Tuning a nanobody against CutA

The target is the bacterial divalent-cation tolerance protein CutA.

Target sequence: MSDFNLIIVTAPDEEVAASIAKTIVEERLAGCVNIVKGIRSIYSWEGKTEDEPEVMMFIKTRKSLYKPLERRLIDLHPYSVPEVICLELKDGSEDYFKWLRDVTVDI

Starting nanobody, numbered sequentially along the chain: QVQLAESGGGLVQPGGSLRLSCSASGGTGYLNYMGWYRQAPGKQRELVASIIEGSTVTTNYADSVKGRFTISRDNVEKRVYLEMNNLKPEDTAVYYCNAYEVRRGYWGQGTQVTVSS

Here is the predicted structure of the unmutated complex.
């Protein structure tokens, strides 16, 4: 496994996602955020099936930054129980990972 | 159910000021996030400003309103405000207050702001 994670977060719309993304990139908690529009979220909550439009965020950063990133995402997210899911990256291009390390904080 | 009600809209000349208010009632807990959106006729609803009270208070503004609009919160009155200064014709829209309980979104009915000479 590499030293990097992919974090998946959903948000209610592109503007909320962009606001969160700008903040975590500016704070160097993440190197890159991709925002994918046009997702449809179907989920169970309080005994009811919900069906809502959302956007998906793909966040790339160091494995070592996951906990401070998660904390910051929860602080910034409009949902009180946001979806924040972490995947370990097995491999990636050397130059991309070098760049990702250069633009994030070393803790 | 969370219920949101906006007030404070109206007609104002360019360069003028308005203060919008949003009250929240109902629901099962404290709403940490409050947002203001606006929608002009024929356009998509857009985020104007938001405030979230997590471990710290974080505010965010659309680029088009930075330096002119200020979002603030009064926990005693359980209200969120949008102070709008130096208003422009491009700010003309229906303004909506928005919040989430868990991940369920709630919207007020909107308040009209018209900036015209």
């Amino acid at each position: 496994m590499s030293d990097f994670n992919l974090i998946i977060v959903t948000a209610p719309d592109e503007e909320v996602a962009a606001s969160i993304a700008k903040t975590i990139v500016e704070e160097r908690l993440a190197g890159c955020v991709n925002i994918v529009k046009g997702i449809r979220s179907i989920y169970s909550w309080e005994g009811k099936t919900e069906d809502e439009p959302e956007v998906m965020m793909f966040i790339k950063t160091r494995k070592s930054l996951y906990k401070p990133l998660e904390r910051r995402l929860i602080d910034l997210h409009p949902y009180s129980v946001p979806e924040v899911i972490c995947l370990e990256l097995k491999d990636g291009s050397e130059d991309y990972f070098k760049w990702l390390r250069d633009v994030t904080v070393d803790i | 159910q969370v219920q949101l009600a906006e007030s404070g809209g109206g007609l104002v000349q360019p360069g003028g000021s308005l203060r919008l208010s949003c009250s929240a009632s109902g629901g099962t807990g404290y709403l940490n996030y409050m947002g203001w959106y606006r929608q002009a006729p024929g356009k998509q609803r857009e985020l104007v400003a938001s405030i979230i009270e997590g471990s710290t208070v974080t505010t965010n503004y659309a680029d088009s309103v930075k330096g002119r609009f200020t979002i603030s919160r009064d926990n005693v009155e359980k209200r969120v405000y949008l102070e709008m200064n130096n208003l422009k014709p491009e700010d003309t829209a229906v303004y909506y207050c928005n919040a989430y309980e868990v991940r369920r979104g709630y919207w007020g009915q909107g308040t009209q702001v018209t900036v015209s000479s």

All structures and binding outcomes here are computed predictions, not measurements.

The first mutant is Ser55Arg/Thr58Glu, in the binder's CDR2 loop. Ser55 hydrogen bonds to target Asp75, and Thr58 rests on target Leu76. The resulting binder is predicted to be tighter than the start and becomes the running best. Arg55 forms a salt bridge with Asp75, despite lying against the target's like-charged Arg71, while Glu58 keeps the Leu76 contact and pairs with target Arg72. Matching the charges on this helix probably helps, though neither substitution can take sole credit.

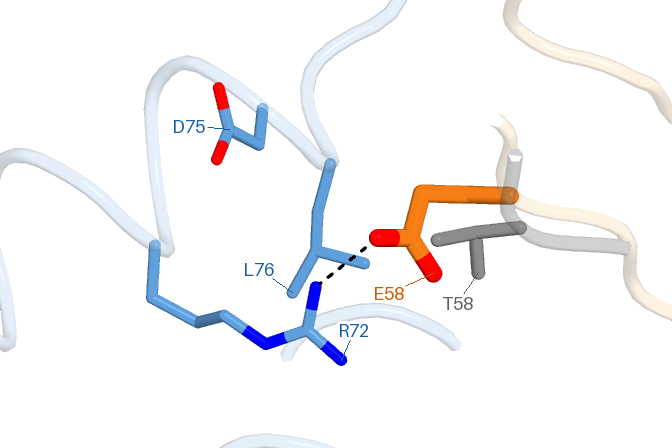
Thr58Glu beside target Arg72, Asp75 and Leu76, with the old side chain gray, the new one orange and target residues blue. Throughout, dashed lines are the polar contacts of just the one model drawn; the text goes by what most predictions agree on, which may be fewer bonds.

In Thr56Asn/Val102Ser, the original Thr56 only grazes target Asp75, while Val102 in CDR3 touches target Trp45 and Val81 and shares a backbone hydrogen bond with Ser80. The modelled complex is likely no different in strength from the running best, which stays. Asn56 remains peripheral and Ser102 keeps only Trp45, suggesting that valine's other contacts add little.

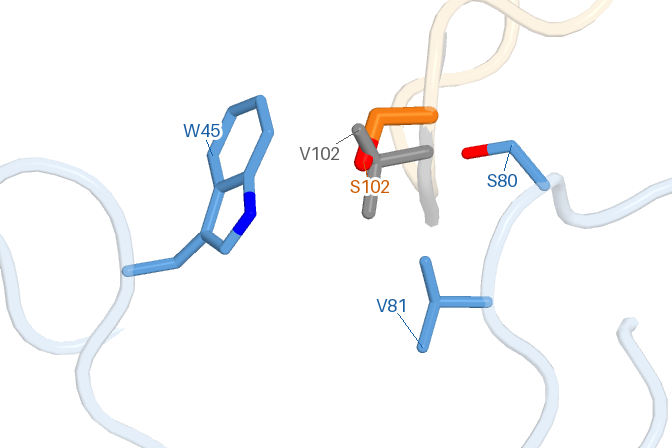
Val102Ser with target Trp45, Ser80 and Val81.

Leu31Ile/Tyr33Trp alters CDR1, where Leu31 has no lasting target contact and Tyr33 leans on target Pro78. With these substitutions, the binder is expected to bind about as before, and neither is kept. Trp33 reaches target Val16 as well as Pro78, but contacts elsewhere fade, including binder Ile52 against target His77, which may offset the addition.

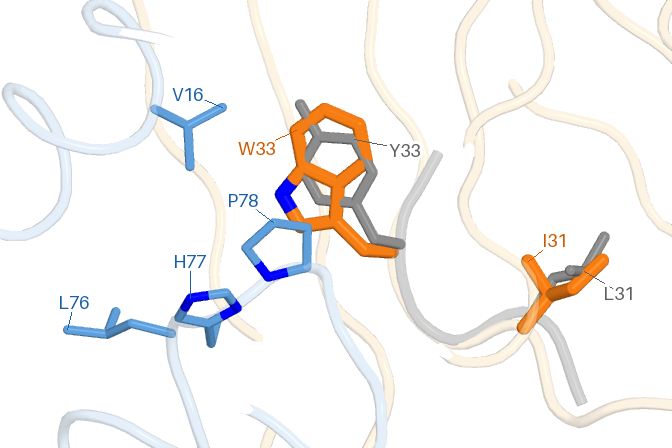
Leu31Ile/Tyr33Trp with target Val16, Leu76, His77 and Pro78.

Tyr33Trp/Ile52Val again replaces the tyrosine on target Pro78 and also shortens Ile52, which sits against target Leu76 and His77. This mutant is predicted to gain affinity and becomes the running best. Trp33 spans target Val16 and Pro78, Val52 only skims the surface, and framework Tyr37 settles against target Glu15. Since tryptophan brings no gain in the previous pairing, the larger ring may work best with a smaller residue at 52.

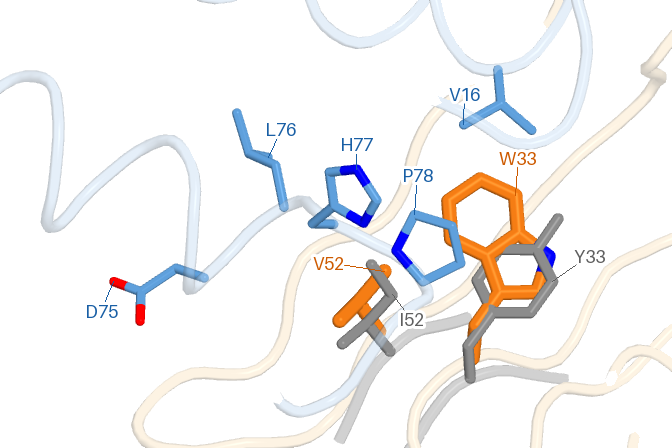
Tyr33Trp/Ile52Val with target Val16 and Asp75 through Pro78.

Val52Leu/Arg55Ser replaces that lightly engaged valine and the arginine paired with target Asp75. Modelling suggests a large loss of affinity, and the mutant is dropped. Leu52 presses on target Asp75, Leu76 and His77, while Ser55 offers Asp75 only a hydrogen bond. The missing salt bridge is a plausible cause, although leucine could also be crowding the site.

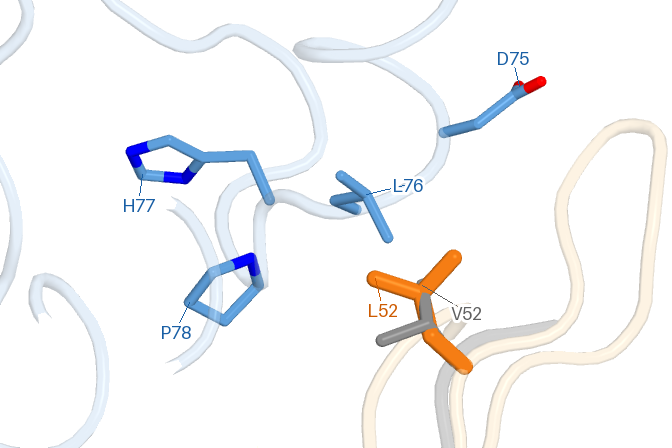
Val52Leu with target Asp75, Leu76, His77 and Pro78.

Trp33Tyr/Thr56Ile changes the tryptophan covering target Val16 and Pro78 and the threonine at the edge of target Asp75. The result is predicted to be a looser binder than the running best. Ile56 now lies against Asp75, but Tyr33 no longer reaches Val16. That fits a benefit from the larger ring, without excluding a cost from placing a greasy isoleucine beside a charge.

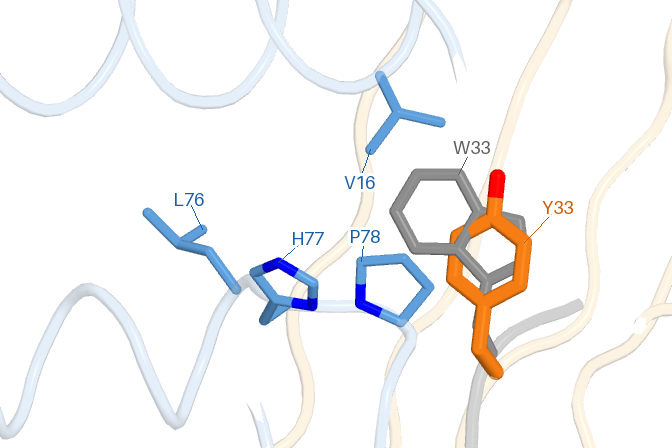
Trp33Tyr with target Val16, Leu76, His77 and Pro78.

Glu58Trp/Arg103Gln involves both CDR2 and CDR3. Glu58 pairs with target Arg72 and touches Leu76, while Arg103 lies against target Tyr43, Trp45 and Tyr79 and forms a salt bridge with target Glu54. The modelled complex is likely far looser than with the running best. Trp58 retains only Leu76, and Gln103 only Tyr79. Neutral side chains cannot form those salt bridges, and their loss, together with reduced aromatic contact, probably explains the drop.

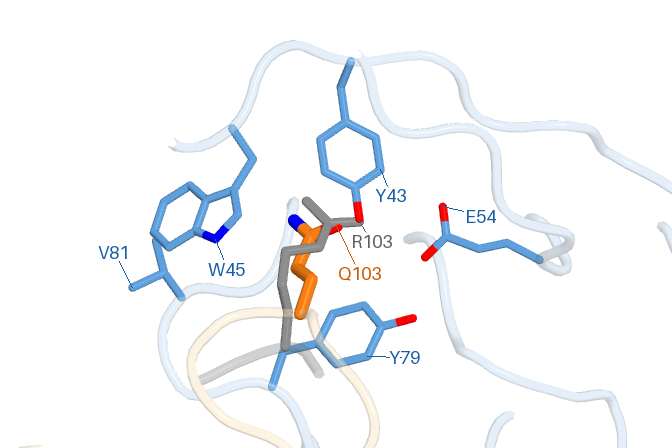
Arg103Gln with target Tyr43, Trp45, Glu54 and Tyr79.

Val52Phe/Arg103Ile swaps the valine skimming target Asp75 through His77, along with the same CDR3 arginine. With both in place, the binder is expected to bind far more loosely. Phe52 meets target Ile74 and Asp75, and binder Trp33 loses target Val16. Ile103 still touches target Tyr43 and Tyr79 but cannot pair with Glu54. The missing charge, the bulk at 52 or both could be responsible.

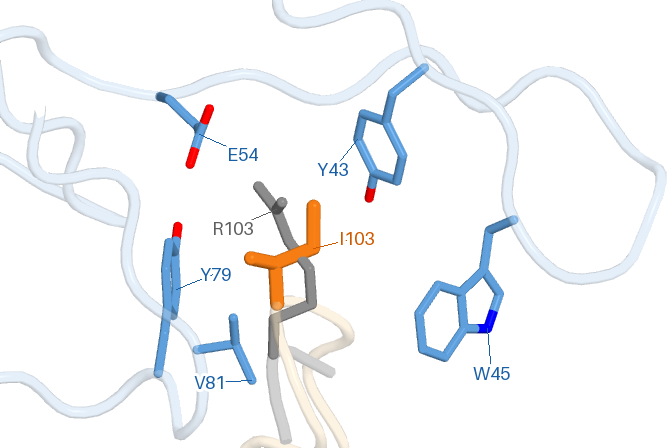
Arg103Ile with target Tyr43, Trp45, Glu54 and Tyr79.

Val52Leu/Arg103Ala revisits the valine near target Leu76 and the arginine that links the target's aromatic patch to its Glu54. This mutant is predicted to lose a great deal of affinity. Leu52 makes fuller contact with target Asp75 through His77, while Ala103 reaches only target Tyr79. Extra packing apparently cannot replace the arginine, though leucine may carry its own penalty.

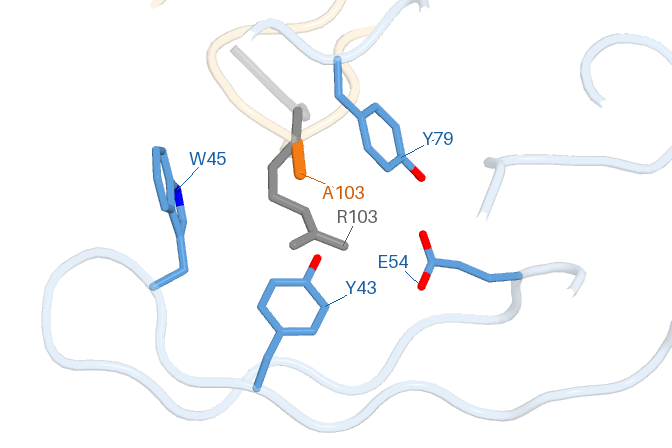
Arg103Ala with target Tyr43, Trp45, Glu54 and Tyr79.

Gly54Lys adds a side chain at a CDR2 position with no regular target contact. Modelling suggests that the binder gains affinity, and this becomes the running best. Lys54 hydrogen bonds to the backbone of target Ile74, His77 and Tyr79, and binder Asn32 picks up a hydrogen bond to target Ser80. The end of a helix exposes carbonyl oxygens, so lysine's positive tip probably acts as a cap. Here the gain belongs to a single substitution.

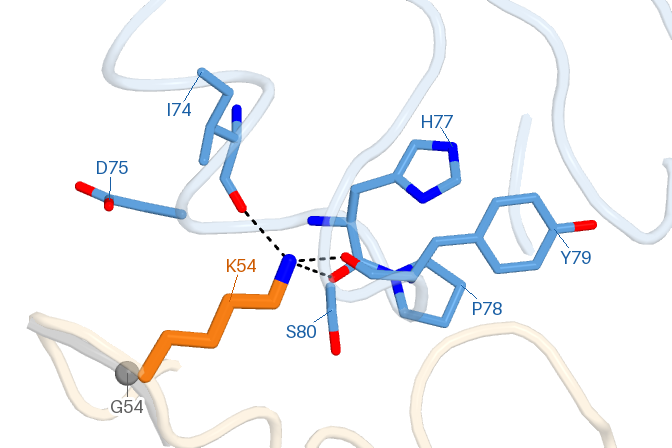
Gly54Lys with target Ile74, His77, Tyr79 and Ser80.

Val52Thr/Val102Gly exchanges two valines. Val52 now rests on target Leu76, while Val102 touches target Trp45 and bonds to the Ser80 backbone. The resulting binder is predicted to be about as tight as the running best, which stays. Thr52 makes only glancing contact, and Gly102 loses Trp45 but keeps the backbone bond, which needs no side chain. Neither valine seems essential.

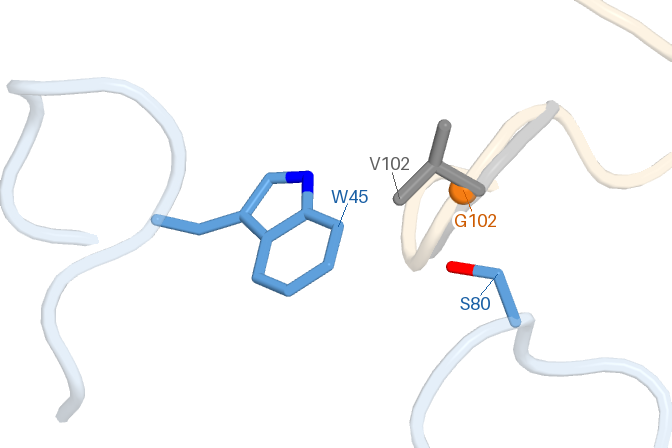
Val102Gly with target Trp45 and Ser80.

Lys54Trp replaces the lysine bonded to the target backbone at Ile74, His77 and Tyr79. The computed complex is likely about as stable as before, so lysine is retained. Trp54 keeps a hydrogen bond to the His77 backbone and lays its ring against target Asp75, Tyr79 and Ser80. Broader packing appears to compensate for the lost polar contacts.

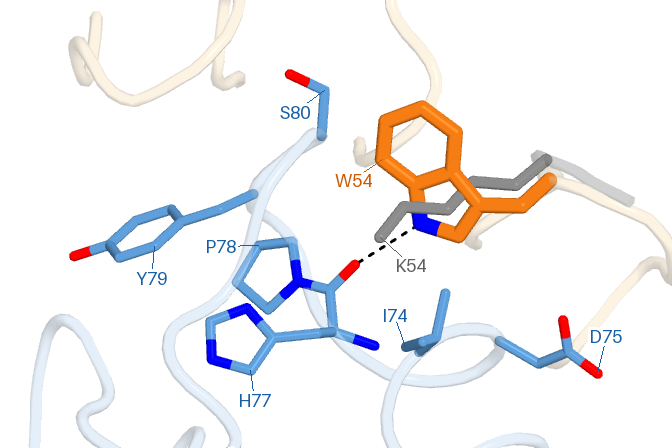
Lys54Trp with target Asp75, His77, Tyr79 and Ser80.

Leu31Ile, this time alone, changes a CDR1 residue with no persistent target contact. Once it is made, the binder is expected to bind as before, and the running best is unchanged. Ile31 does not engage the target either, which probably explains the indifference.

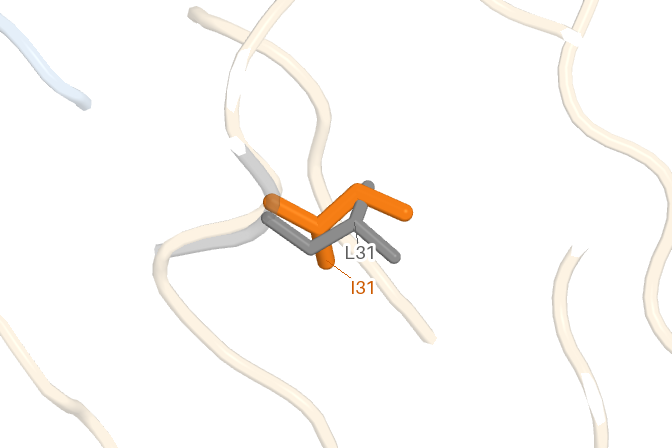
Leu31Ile, with no target residue near enough to draw.

Glu58Met replaces the glutamate that pairs with target Arg72, touches Leu76 and sits near the like-charged Asp75. The mutant is predicted to lose affinity and is set aside. Met58 lies against both Arg72 and Leu76, so contact survives while the salt bridge goes. This suggests that a polar interaction with Arg72 is worth more than packing alone.

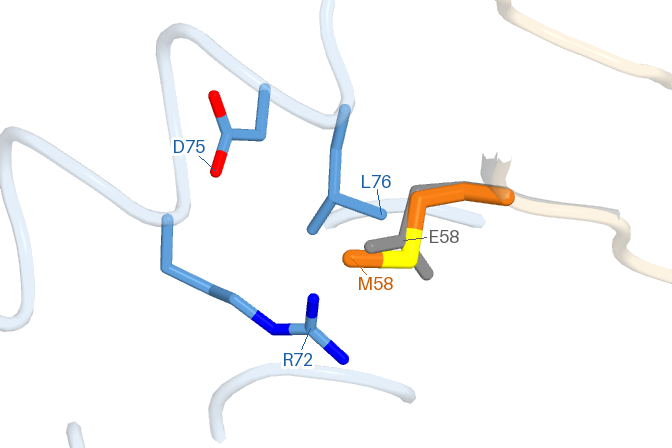
Glu58Met with target Arg72, Asp75 and Leu76.

Tyr100Leu/Arg103Met alters CDR3. Tyr100 nestles against target Pro12, Pro78 and Tyr79, while Arg103 hydrogen bonds to target Tyr43, touches it and Tyr79, and pairs with target Glu54. Modelling suggests a large loss of affinity. Leu100 reaches only Pro78, and Met103 stays on the tyrosines without the polar bonds. Both substitutions remove interactions, so either may contribute.

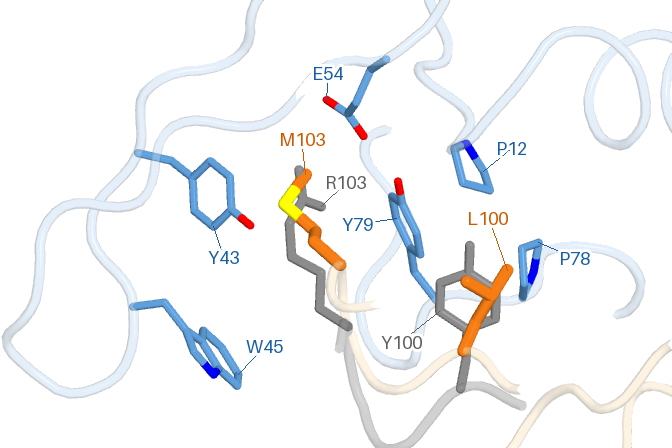
Tyr100Leu/Arg103Met with target Pro12, Tyr43, Glu54, Pro78 and Tyr79.

Arg55Lys/Tyr100Gln changes the arginine paired with target Asp75 and the tyrosine on target Pro12, Pro78 and Tyr79. The result is predicted to be a far looser binder than the running best. Lys55 keeps the positive charge yet hardly reaches Asp75, and Gln100 retains only Pro78. Aromatic rings stack well on proline and arginine can grip a carboxylate with its forked tip, so shape may matter at both positions.

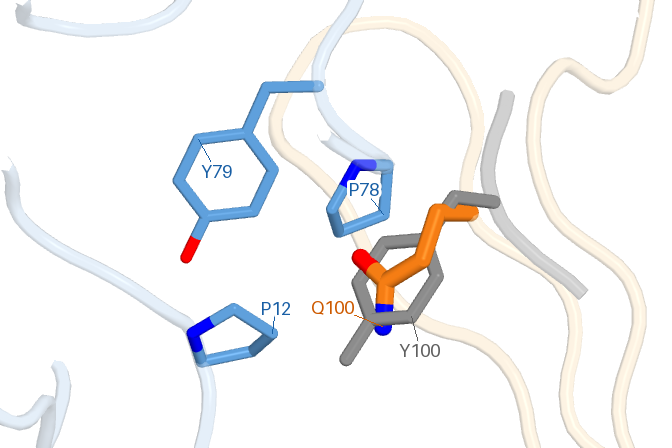
Tyr100Gln with target Pro12, Pro78 and Tyr79.

Arg55Tyr/Tyr100Arg trades the same two side chains, the partner of target Asp75 and the ring on the target's prolines. The modelled complex is likely far looser than with the running best. Its predicted arrangement is too uncertain to read contacts from, so they cannot explain the result.

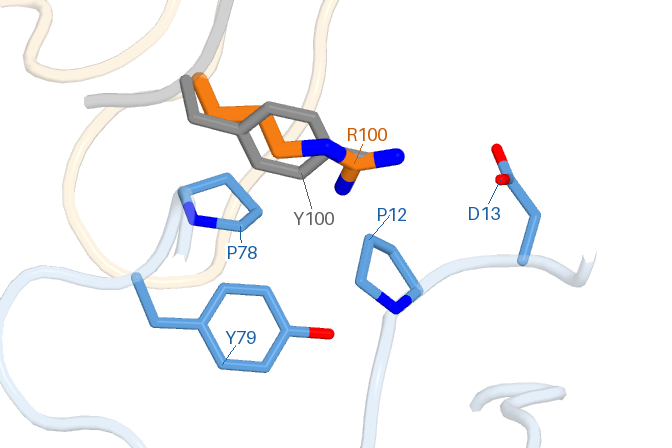
Tyr100Arg with target Pro12, Asp13, Pro78 and Tyr79.

Glu58Thr/Val102Glu replaces the glutamate paired with target Arg72 and the valine on target Trp45. With both substitutions, the binder is expected to bind about as before, and the running best stays. Thr58 hydrogen bonds to Arg72 and touches target Leu76, perhaps supplying the polar contact that methionine lacks. Glu102 keeps the backbone bond to target Ser80 despite sitting near the target's like-charged Glu46.

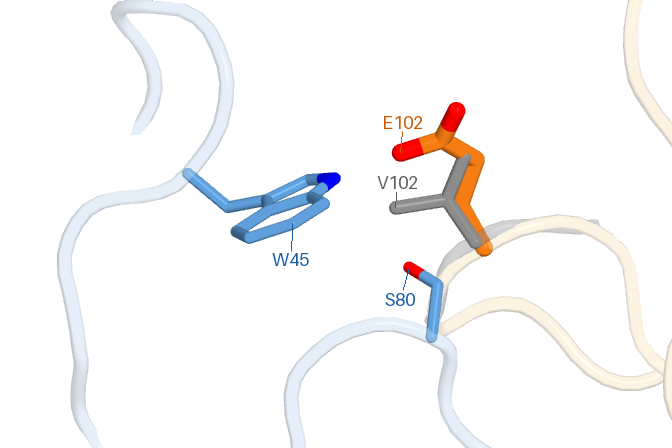
Val102Glu with target Trp45 and Ser80.

The best design overall carries Tyr33Trp/Ile52Val/Gly54Lys/Ser55Arg/Thr58Glu. It is predicted to bind far more tightly than the start, with a confidently modelled interface.

Final sequence: QVQLAESGGGLVQPGGSLRLSCSASGGTGYLNWMGWYRQAPGKQRELVASIVEKRTVETNYADSVKGRFTISRDNVEKRVYLEMNNLKPEDTAVYYCNAYEVRRGYWGQGTQVTVSS

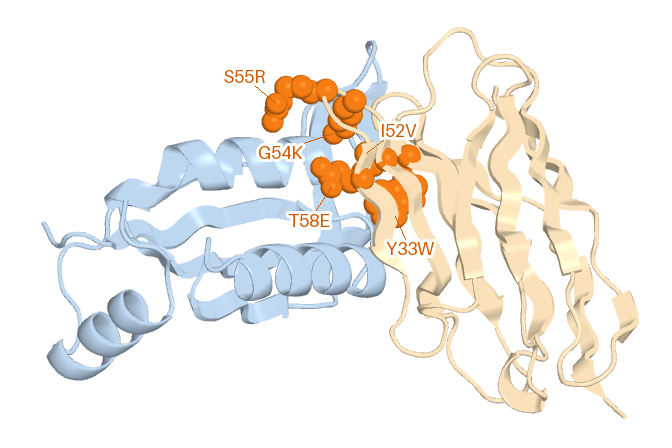
The final complex, with the target pale blue, the binder pale orange and side chains that differ from the start as orange spheres.

Against CutA, the predictions favor a CDR2 that complements the target's Arg71 to Leu76 helix and the loop after it. That means arginine at binder position 55 for target Asp75, and a polar partner at 58 for target Arg72, with glutamate serving and threonine apparently tolerated. Position 54 benefits from a side chain that hydrogen bonds to the target backbone, either lysine or tryptophan. Nearby, tryptophan at 33 over target Val16 and Pro78 is favored in combination with a small residue at 52.

In CDR3, the predictions favor keeping Tyr100 against the target's prolines and Arg103 between its aromatic patch and its Glu54. Every mutant replacing binder Arg55, Tyr100 or Arg103, or putting leucine or phenylalanine at 52, is predicted to bind far more weakly, although none of these substitutions is tested alone. Binder position 102 looks permissive, and 31 accepts a conservative swap. The changes to avoid are those that add bulk at 52, remove the ring at 100, or trade a well-placed salt bridge for hydrophobic contact alone.